# Nanobody design against a polyketide cyclase / dehydrase and lipid transport protein

A phenylalanine on one of the target's helices marks this site, surrounded by methionines, isoleucines, leucines and several loops that carry polar residues. The target is a protein of the polyketide cyclase / dehydrase and lipid transport family, possibly a single domain of it, and the binder is a 112-residue nanobody. Structures and outcomes alike are computed: a prediction, not an assay, decides each verdict.

Target sequence: MKKISISFELPTVSMPHKIWPYFTDFSLRKLWETDLEEFTITGEMKSGVNGLFKLENMPAMKVVLSTVLINRELTERFDIPDIGALFFSHQIIEYSDNKYAIKAVIELEPTVELSNKVCYDFLKNISNDIIDKAFLLKELVEK

Starting nanobody: EVQLVESGGGLVQAGGSLRLSCVASGITINDGFMAWYRQPPGNERDWVATIFMKATLYADSVKGRFTVSRDNAKNTLYLQMNSLEPEDTATYYCWDDAEDIWGQGTLVTVSS

Predicted starting complex, target first:
Amino acid sequence: MKKISISFELPTVSMPHKIWPYFTDFSLRKLWETDLEEFTITGEMKSGVNGLFKLENMPAMKVVLSTVLINRELTERFDIPDIGALFFSHQIIEYSDNKYAIKAVIELEPTVELSNKVCYDFLKNISNDIIDKAFLLKELVEK
Amino acid sequence: EVQLVESGGGLVQAGGSLRLSCVASGITINDGFMAWYRQPPGNERDWVATIFMKATLYADSVKGRFTVSRDNAKNTLYLQMNSLEPEDTATYYCWDDAEDIWGQGTLVTVSS
């Protein structure tokens, strides 16, 4: 099964424990994901929990938090009927010497035959504000 | 009542073009997942194209010839079909993921 992704990283001086609440706490997440209207989960914040995710001009969508690694990674899985799954991953990367980065990954895992170019074009078209949101997040966590 | 109504089907010669429309009522379409499917005579329903936000995906059999688009102000999903082939003959259905509803379909017949 093929997986196709795009990603963007932005270096930061902020510590993982300061960044992490901005992924998981609705009121903090809305400060950088400004079109967010709902992000609720149906249980404890751990890998596999189900939830609802709603952006402006979108229906509420079922989400599974497929990976919850505290201070490291929050990955949100959205199923696309008959096509596959779409993942939005928010990651905190640690390099050597207390250097960090905020990384966003968008990944398509199709269950139908799609060319690489089709998959990358799709991902590009759903990620056009990823950079702007990352810079907002960096600004918030470095205050 | 929530409905999707397709229109624009008909008889066209091979190489021709048609534009299908899917008008939603009872709901406001948005940037969520919507799709076109088709059912050739005597066969199972096949996926044709999907739209999500501004992003589109196409089955290999129609890529480069068909274009899905959405006009939220008109509450309408479109399928532009160019370079039609007899193998494109089918009833075409639109589908909305959020409500999990289908239209009644519009018949496209492509003659050689």
């Amino acid at each position: 099964m093929k997986k196709i992704s795009i990603s963007f990283e932005l270096p930061t001086v902020s510590m993982p424990h300061k960044i992490w609440p901005y992924f998981t706490d609705f009121s903090l997440r809305k400060l950088w994901e400004t079109d967010l209207e709902e992000f609720t989960i149906t249980g404890e914040m751990k890998s596999g929990v189900n939830g609802l995710f709603k952006l402006e001009n979108m229906p509420a969508m079922k989400v599974v938090l497929s990976t919850v690694l505290i201070n490291r990674e929050l990955t949100e899985r959205f199923d696309i009927p008959d096509i596959g799954a779409l993942f939005f991953s928010h990651q905190i990367i640690e390099y050597s010497d207390n250097k960090y980065a905020i990384k966003a990954v968008i990944e398509l895992e199709p269950t139908v035959e799609l060319s690489n170019k089709v998959c990358y074009d799709f991902l590009k078209n759903i990620s056009n504000d990823i950079i702007d949101k990352a810079f907002l997040l960096k600004e918030l966590v470095e205050k | 009542e929530v409905q999707l109504v397709e229109s624009g089907g008909g008889l066209v010669q091979a190489g021709g073009s048609l534009r299908l429309s899917c008008v939603a009522s009872g709901i406001t379409i948005n940037d969520g997942f919507m799709a076109w499917y088709r059912q050739p005579p005597g066969n199972e329903r096949d996926w044709v194209a999907t739209i999500f936000m501004k992003a589109t995906l196409y089955a290999d059999s129609v890529k480069g010839r068909f274009t899905v688009s959405r006009d939220n102000a008109k509450n309408t999903l479109y399928l532009q079909m160019n370079s039609l082939e007899p193998e494109d003959t089918a009833t075409y259905y639109c589908w909305d993921d959020a409500e999990d509803i289908w239209g009644q379909g519009t018949l496209v017949t492509v003659s050689s």

Numbering runs sequentially along each chain and follows no antibody scheme. In the starting model, the nanobody's CDR1 lies against the target's Asn57 to Pro59 loop and Ile80. CDR2 covers target Met58, Met61, Phe122, Asn125 and Ile126, while CDR3 rests on target Pro59 and Pro81. The nanobody's framework also takes part, through Tyr37, Trp47 and Lys63. Each variant is built on the incumbent, the best design so far, and compared with it.

## M53F

M53F, in CDR2, is expected to help, and the variant becomes the incumbent. The binder's Met53 lies against target Met58 and Ile126, whereas Phe53 keeps only Met58. Elsewhere, binder Asp31 gains a hydrogen bond to target Asn57, and binder Ala55 reaches target Ile126. An aromatic ring is a good partner for methionine, but the benefit could equally come from these small adjustments around it.

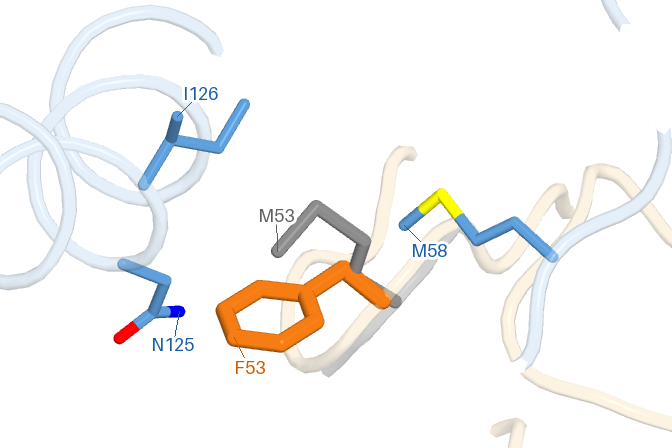
M53F, with the old side chain in gray, the new one in orange, and target Met58, Asn125 and Ile126 in blue. In every panel, a dashed line is a polar contact in that particular model; the text goes by what most predictions agree on, which may be fewer bonds.

## D31L

The CDR1 change D31L is a predicted loss. Leucine keeps the backbone-to-backbone hydrogen bond with target Asn57 and touches both that residue and target Met58. However, it gives up the aspartate's additional hydrogen bond to Asn57, and binder Asn30 loses contact with the same asparagine. A polar side chain seems to suit this loop better than extra hydrocarbon does.

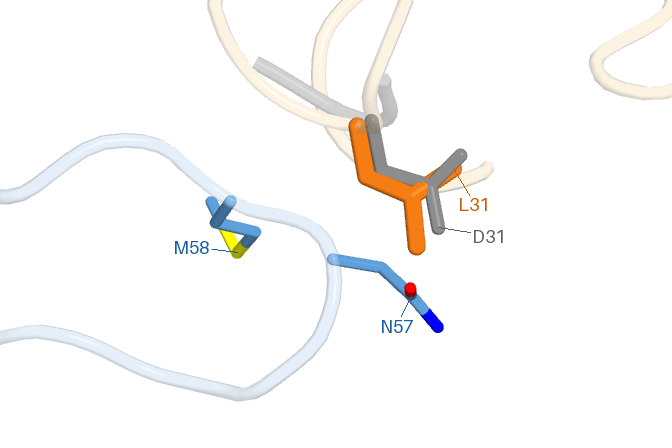
D31L beside target Asn57 and Met58.

## L57Q + Y58H

Together, L57Q + Y58H in CDR2 are expected to hurt badly. In the incumbent, binder Leu57 rests on target Phe122, and binder Tyr58 only grazes target Leu114 and Val118. The variant cannot be placed reliably on the target, so there are no new contacts to read. Putting a polar amide against the phenylalanine is a plausible cause, although this pair does not separate the two changes.

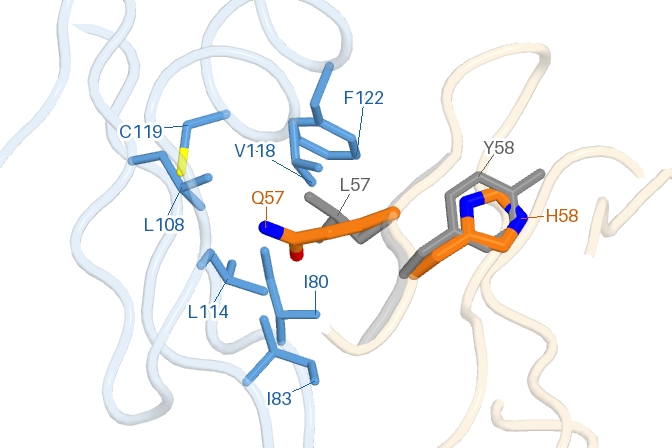
L57Q + Y58H laid onto the earlier design's pose, with target residues including Leu114, Val118 and Phe122.

## A55G

A55G, also in CDR2, brings a predicted gain and is carried forward with M53F. The alanine touches target Phe122 and Ile126, while glycine only skims that helix. Other binder residues move in: Phe53 meets target Ile126, Lys54 meets target Asn125, and Asp60 meets target Glu113, though Asp31 loses its extra hydrogen bond to target Asn57. Removing the methyl group may let the loop settle closer, or glycine may permit a more comfortable backbone turn.

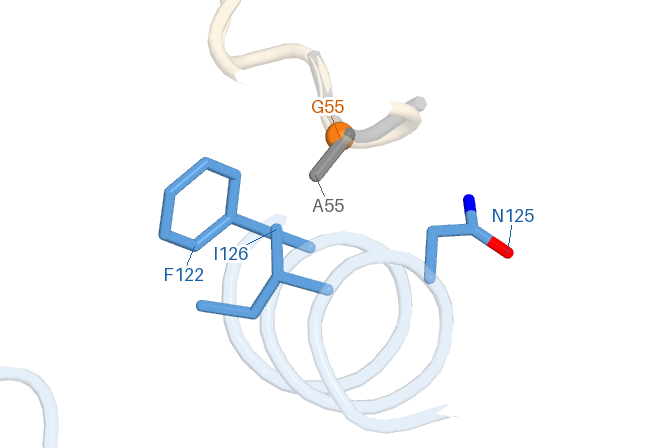
A55G next to target Phe122, Asn125 and Ile126.

## F53G + D97Y

Pairing F53G + D97Y, in CDR2 and CDR3, gives a large predicted loss. Without its ring, binder position 53 lets go of target Met58 and Ile126. The new Tyr97 lies against target Met61 and Pro81, where the aspartate hardly reaches the proline. Binder Asn30, Trp47 and Lys54 also lose their respective contacts with target Met58, Leu114 and Asn125. The tyrosine's added contacts evidently do not rescue the variant, but the blame cannot be divided from this pair alone.

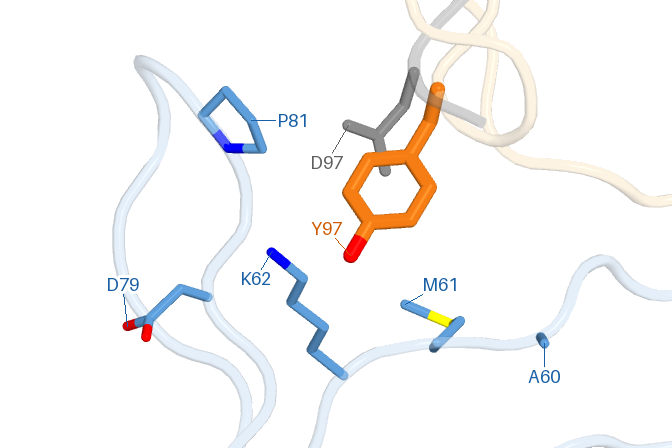
D97Y with target residues including Met61, Asp79 and Pro81.

## D31E + F53Y

D31E + F53Y is predicted to make little difference, so the incumbent stays. Binder Glu31 reproduces the aspartate's backbone hydrogen bond to target Asn57 and its contact with target Met58. Binder Tyr53 keeps target Met58 and Ile126 and adds a hydrogen bond to target Asn128. Both changes are conservative, and a new hydrogen bond may gain little if it replaces one to water. Opposing effects of the two changes are also possible.

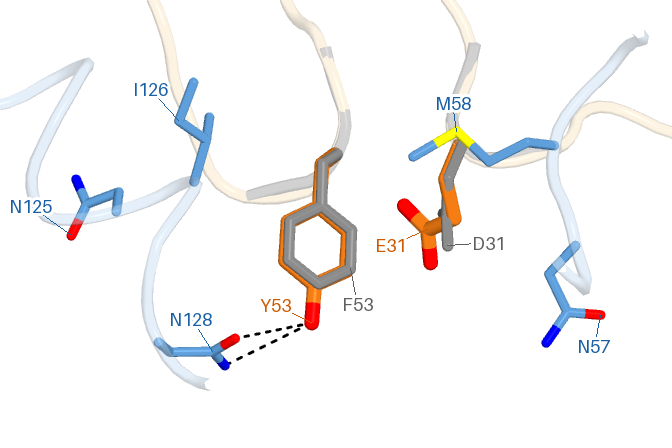
D31E + F53Y with target Asn57, Met58, Asn125, Ile126 and Asn128.

## L57Q

On its own, L57Q is expected to hurt severely. The binder's leucine sits on target Phe122, and with glutamine there the model finds no dependable arrangement of the complex. This change is therefore enough to do the damage without Y58H. The nearby target surface is largely hydrophobic and probably offers an amide nothing in return for the water it must shed.

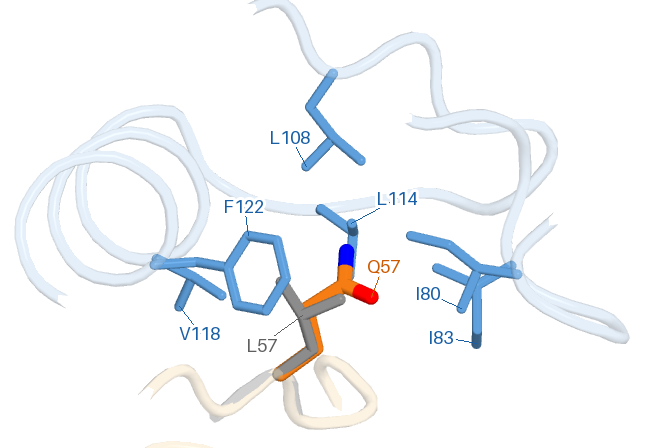
L57Q laid onto the earlier design's pose, among target Ile80, Ile83, Leu108, Leu114, Val118 and Phe122.

## T50I

T50I, at the start of CDR2, comes out as a predicted loss. Threonine only brushes target Ile80 and Ile83, and isoleucine makes fuller contact with both. Binder Phe33 gains target Met61, and binder Tyr37 gains a hydrogen bond to the backbone of target Pro81. However, binder Phe52 trades target Phe122 for Ile126, and binder Asn30 loses target Met58. The added bulk may improve local packing at the cost of displacing a more valuable neighbor.

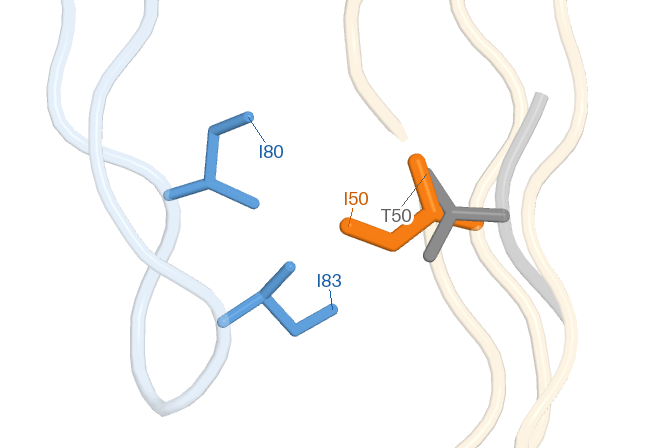
T50I facing target Ile80 and Ile83.

## F52I

A large predicted loss follows from F52I in CDR2. The binder's phenylalanine spans target Met58, Met61, Leu86 and Phe122, while isoleucine reaches only Met61 and Phe122. Binder Phe53 picks up target Met61 and Leu86, but outlying contacts made by binder Asn30, Lys54 and Asp60 disappear. Hydrophobicity alone appears insufficient here: a long, flat ring can bridge parts of the target that a short, branched side chain cannot.

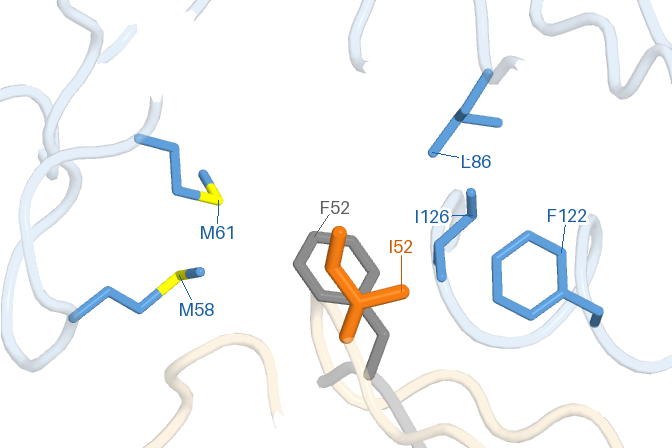
F52I among target Met58, Met61, Leu86, Phe122 and Ile126.

## G55P

G55P is expected to hurt greatly. The binder's Gly55 lies lightly against target Phe122, Asn125 and Ile126, and the proline variant has no trustworthy placement. Proline adds bulk and restricts the backbone, either of which could disrupt a turn so close to the target helix.

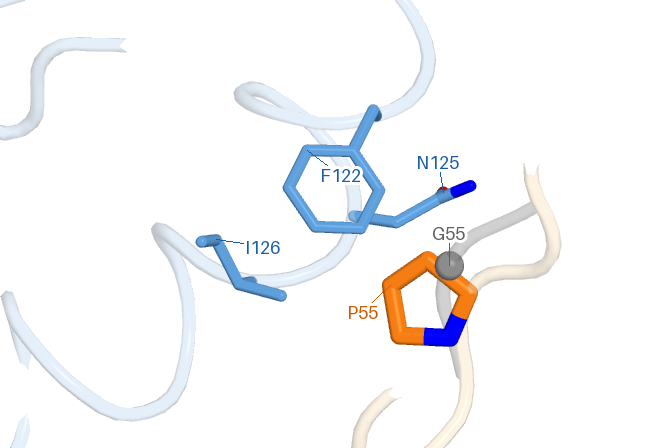
G55P beside target Phe122, Asn125 and Ile126.

## L57H

With L57H, the predicted loss is large. The incumbent's leucine contacts target Phe122, but the histidine variant is positioned too uncertainly for contacts to be assigned. Although histidine can stack on aromatic rings, its polarity and rigid shape seem a poor substitute for leucine in this nonpolar patch.

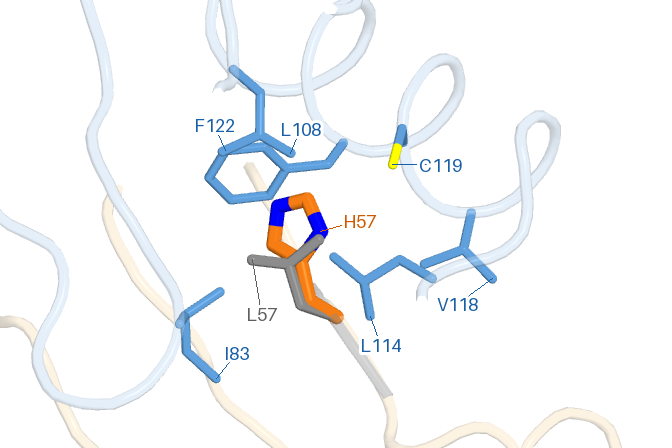
L57H laid onto the earlier design's pose, with target residues including Ile83, Leu108, Val118 and Phe122.

## L57V

The change L57V is expected to hurt substantially. Valine still touches target Phe122 and adds target Leu114. Elsewhere, binder Phe53 gains target Asp129, while binder Lys54 and Asp60 part from target Asn125 and Glu113. These contacts do not readily explain the size of the loss. The shorter side chain, branched next to the backbone, may fill the space less well than leucine.

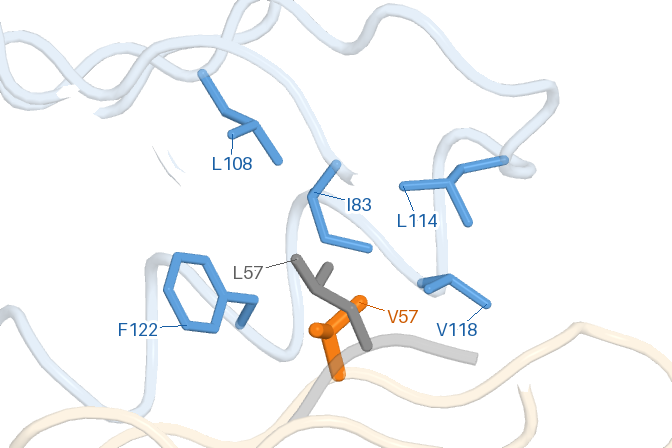
L57V among target Ile83, Leu108, Leu114, Val118 and Phe122.

## F53G

F53G alone is a predicted loss. Where the binder's ring covers target Met58 and Ile126, glycine retains only a faint contact with the methionine, which suggests that this surface needs a sizable side chain over it. The loss is smaller than that of F53G + D97Y on the same incumbent, so D97Y appears to add harm, at least alongside Gly53.

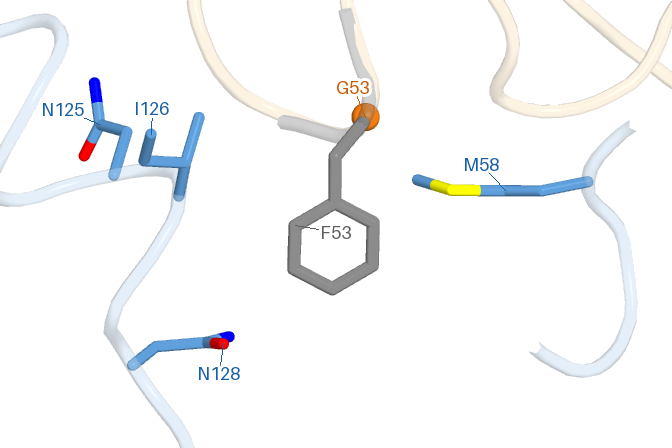
F53G with target Met58, Asn125, Ile126 and Asn128.

## F53M + T56A

The CDR2 pair F53M + T56A is expected to help, and both changes join A55G in the new incumbent. The restored Met53 contacts target Met58 and Ile126, as the phenylalanine does, and binder Ala56 stays as marginal to target Val118 and Phe122 as the threonine. Binder Asp97 gains target Pro81, while binder Lys54 and Asp60 lose their packing against target Asn125 and Glu113.

The contacts offer no clear explanation. Since phenylalanine is preferred to methionine in the starting design, T56A may be responsible, but it is not tested alone, and Gly55 may have altered the preference at position 53.

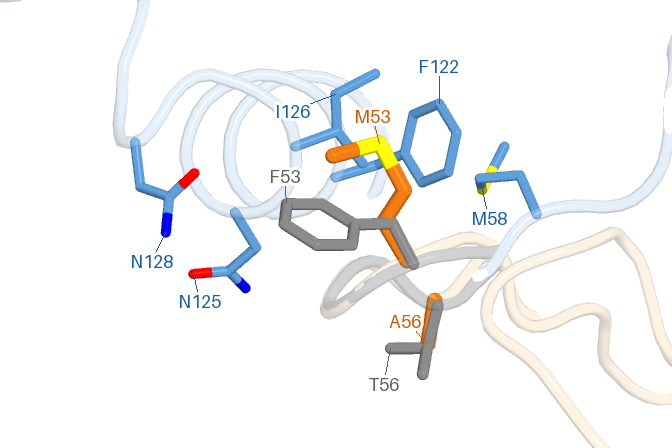
F53M + T56A with target Met58, Phe122, Asn125, Ile126 and Asn128.

## L57M

L57M is expected to hurt. Methionine keeps the leucine's contact with target Phe122 and extends to target Ile83, Leu108 and Val118, while binder Lys63 loses target Ser115. Touching more residues does not guarantee a better fit. The longer, more flexible chain may be costlier to hold in place, or it may nudge the framework away.

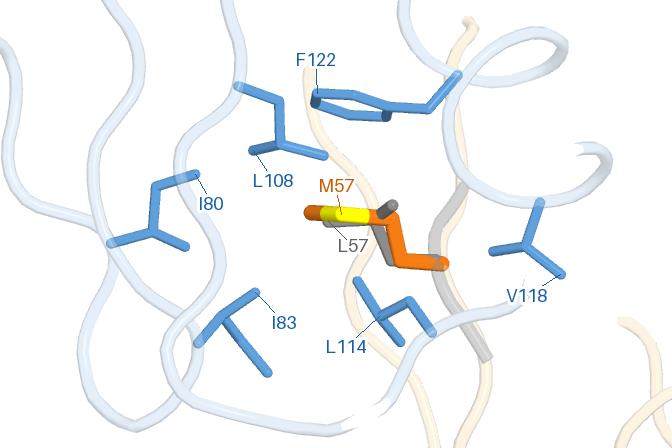
L57M among target Ile80, Ile83, Leu108, Leu114, Val118 and Phe122.

## G32W + K54H

For G32W + K54H, in CDR1 and CDR2, the result is a large predicted loss. Binder Gly32 scarcely meets target Met58 and Pro59, whereas tryptophan presses on both and on target Met61. Binder Phe52 then exchanges target Met61 for Ile126, and binder Asn30 loses target Pro59. The binder's His54, like the lysine, only grazes target Asn125 and Asn128. The tryptophan may be crowding its neighbors, though a contribution from K54H cannot be excluded.

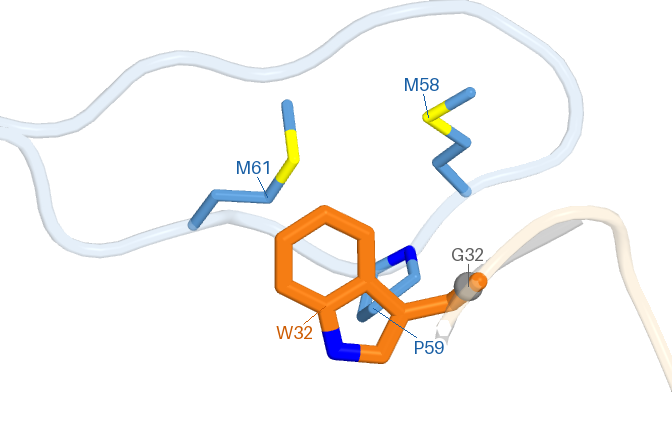
G32W against target Met58, Pro59 and Met61.

## G32S + G55R

G32S + G55R is expected to hurt sharply. Both binder glycines make light contact in the incumbent, Gly32 with the target's Met58 loop and Gly55 with its Phe122 helix. No reliable complex emerges for the variant. A bulky arginine clashing with the helix would fit the other results at position 55, but the serine's share is unknown.

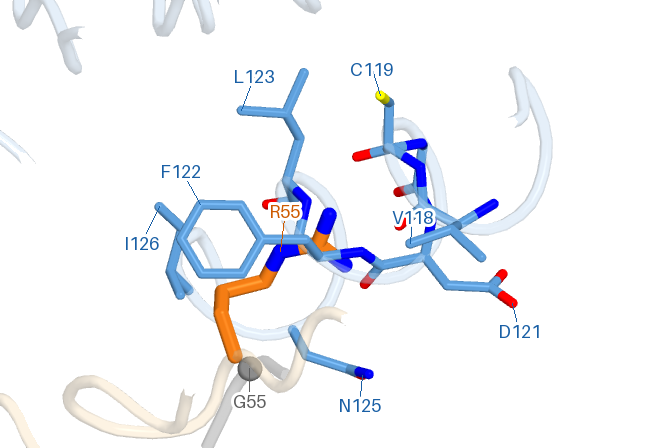
G55R laid onto the earlier design's pose, with target residues including Asp121, Phe122, Asn125 and Ile126.

## G55L

G55L produces a large predicted loss. Glycine's close approach to target Phe122, Asn125 and Ile126 gives way to an uncertain placement of the whole binder. Leucine would suit the hydrophobic members of that group chemically, so limited room or backbone geometry is the likelier obstacle.

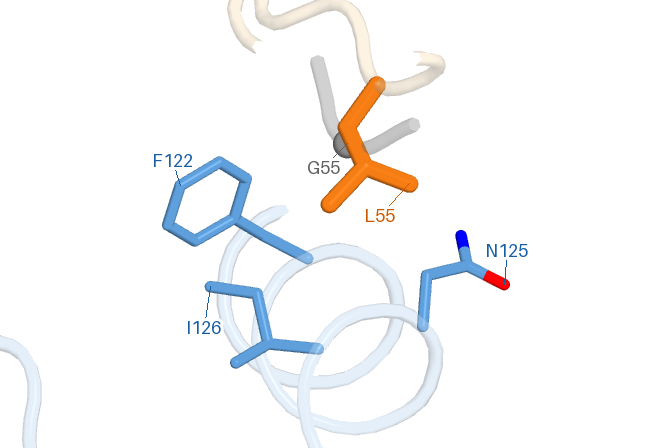
G55L next to target Phe122, Asn125 and Ile126.

## The resulting design: A55G + T56A

The best design overall is the incumbent produced by F53M + T56A. With position 53 back to methionine, it differs from the start only by A55G + T56A. It represents a large predicted gain over the starting nanobody, and its interface is modelled with confidence.

Final nanobody: EVQLVESGGGLVQAGGSLRLSCVASGITINDGFMAWYRQPPGNERDWVATIFMKGALYADSVKGRFTVSRDNAKNTLYLQMNSLEPEDTATYYCWDDAEDIWGQGTLVTVSS

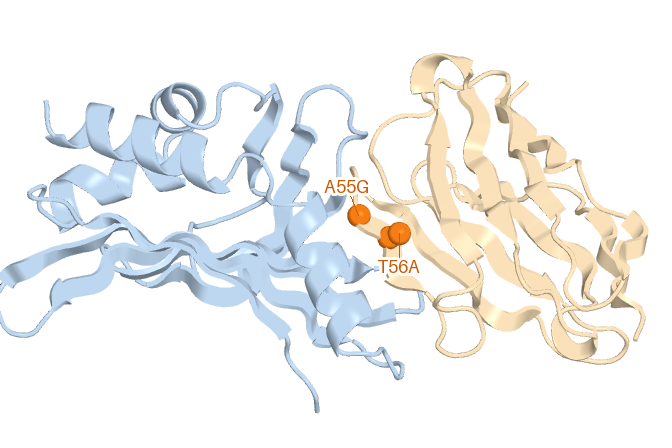
The whole final complex, with the target in pale blue, the binder in pale orange, and the side chains that differ from the start as orange spheres.

## What this target wants from a binder

The predictions favor a closely fitted hydrophobic CDR2 around target Phe122 and Met58. Binder position 52 does better with a phenylalanine that bridges both than with isoleucine. Position 57 calls for leucine: methionine is a loss, and valine, glutamine and histidine are large losses. Position 53 is more tolerant, accepting methionine, phenylalanine and apparently tyrosine over target Met58 and Ile126, but it suffers when reduced to glycine.

Beside these anchors, the predictions favor small binder residues: glycine at 55, threonine over isoleucine at 50 and, on the evidence of paired changes only, alanine at 56 and glycine at 32. An acidic residue at binder position 31 suits the target's Asn57 loop better than leucine. The binder's Asn30, Phe33, Tyr37, Trp47, Lys63 and CDR3 complete the modelled interface, though none is tested by a single change.

The changes to avoid are polar side chains at binder position 57, bulk or proline at 55, and additions that make new contacts while shifting the binder's Phe52 off its partners.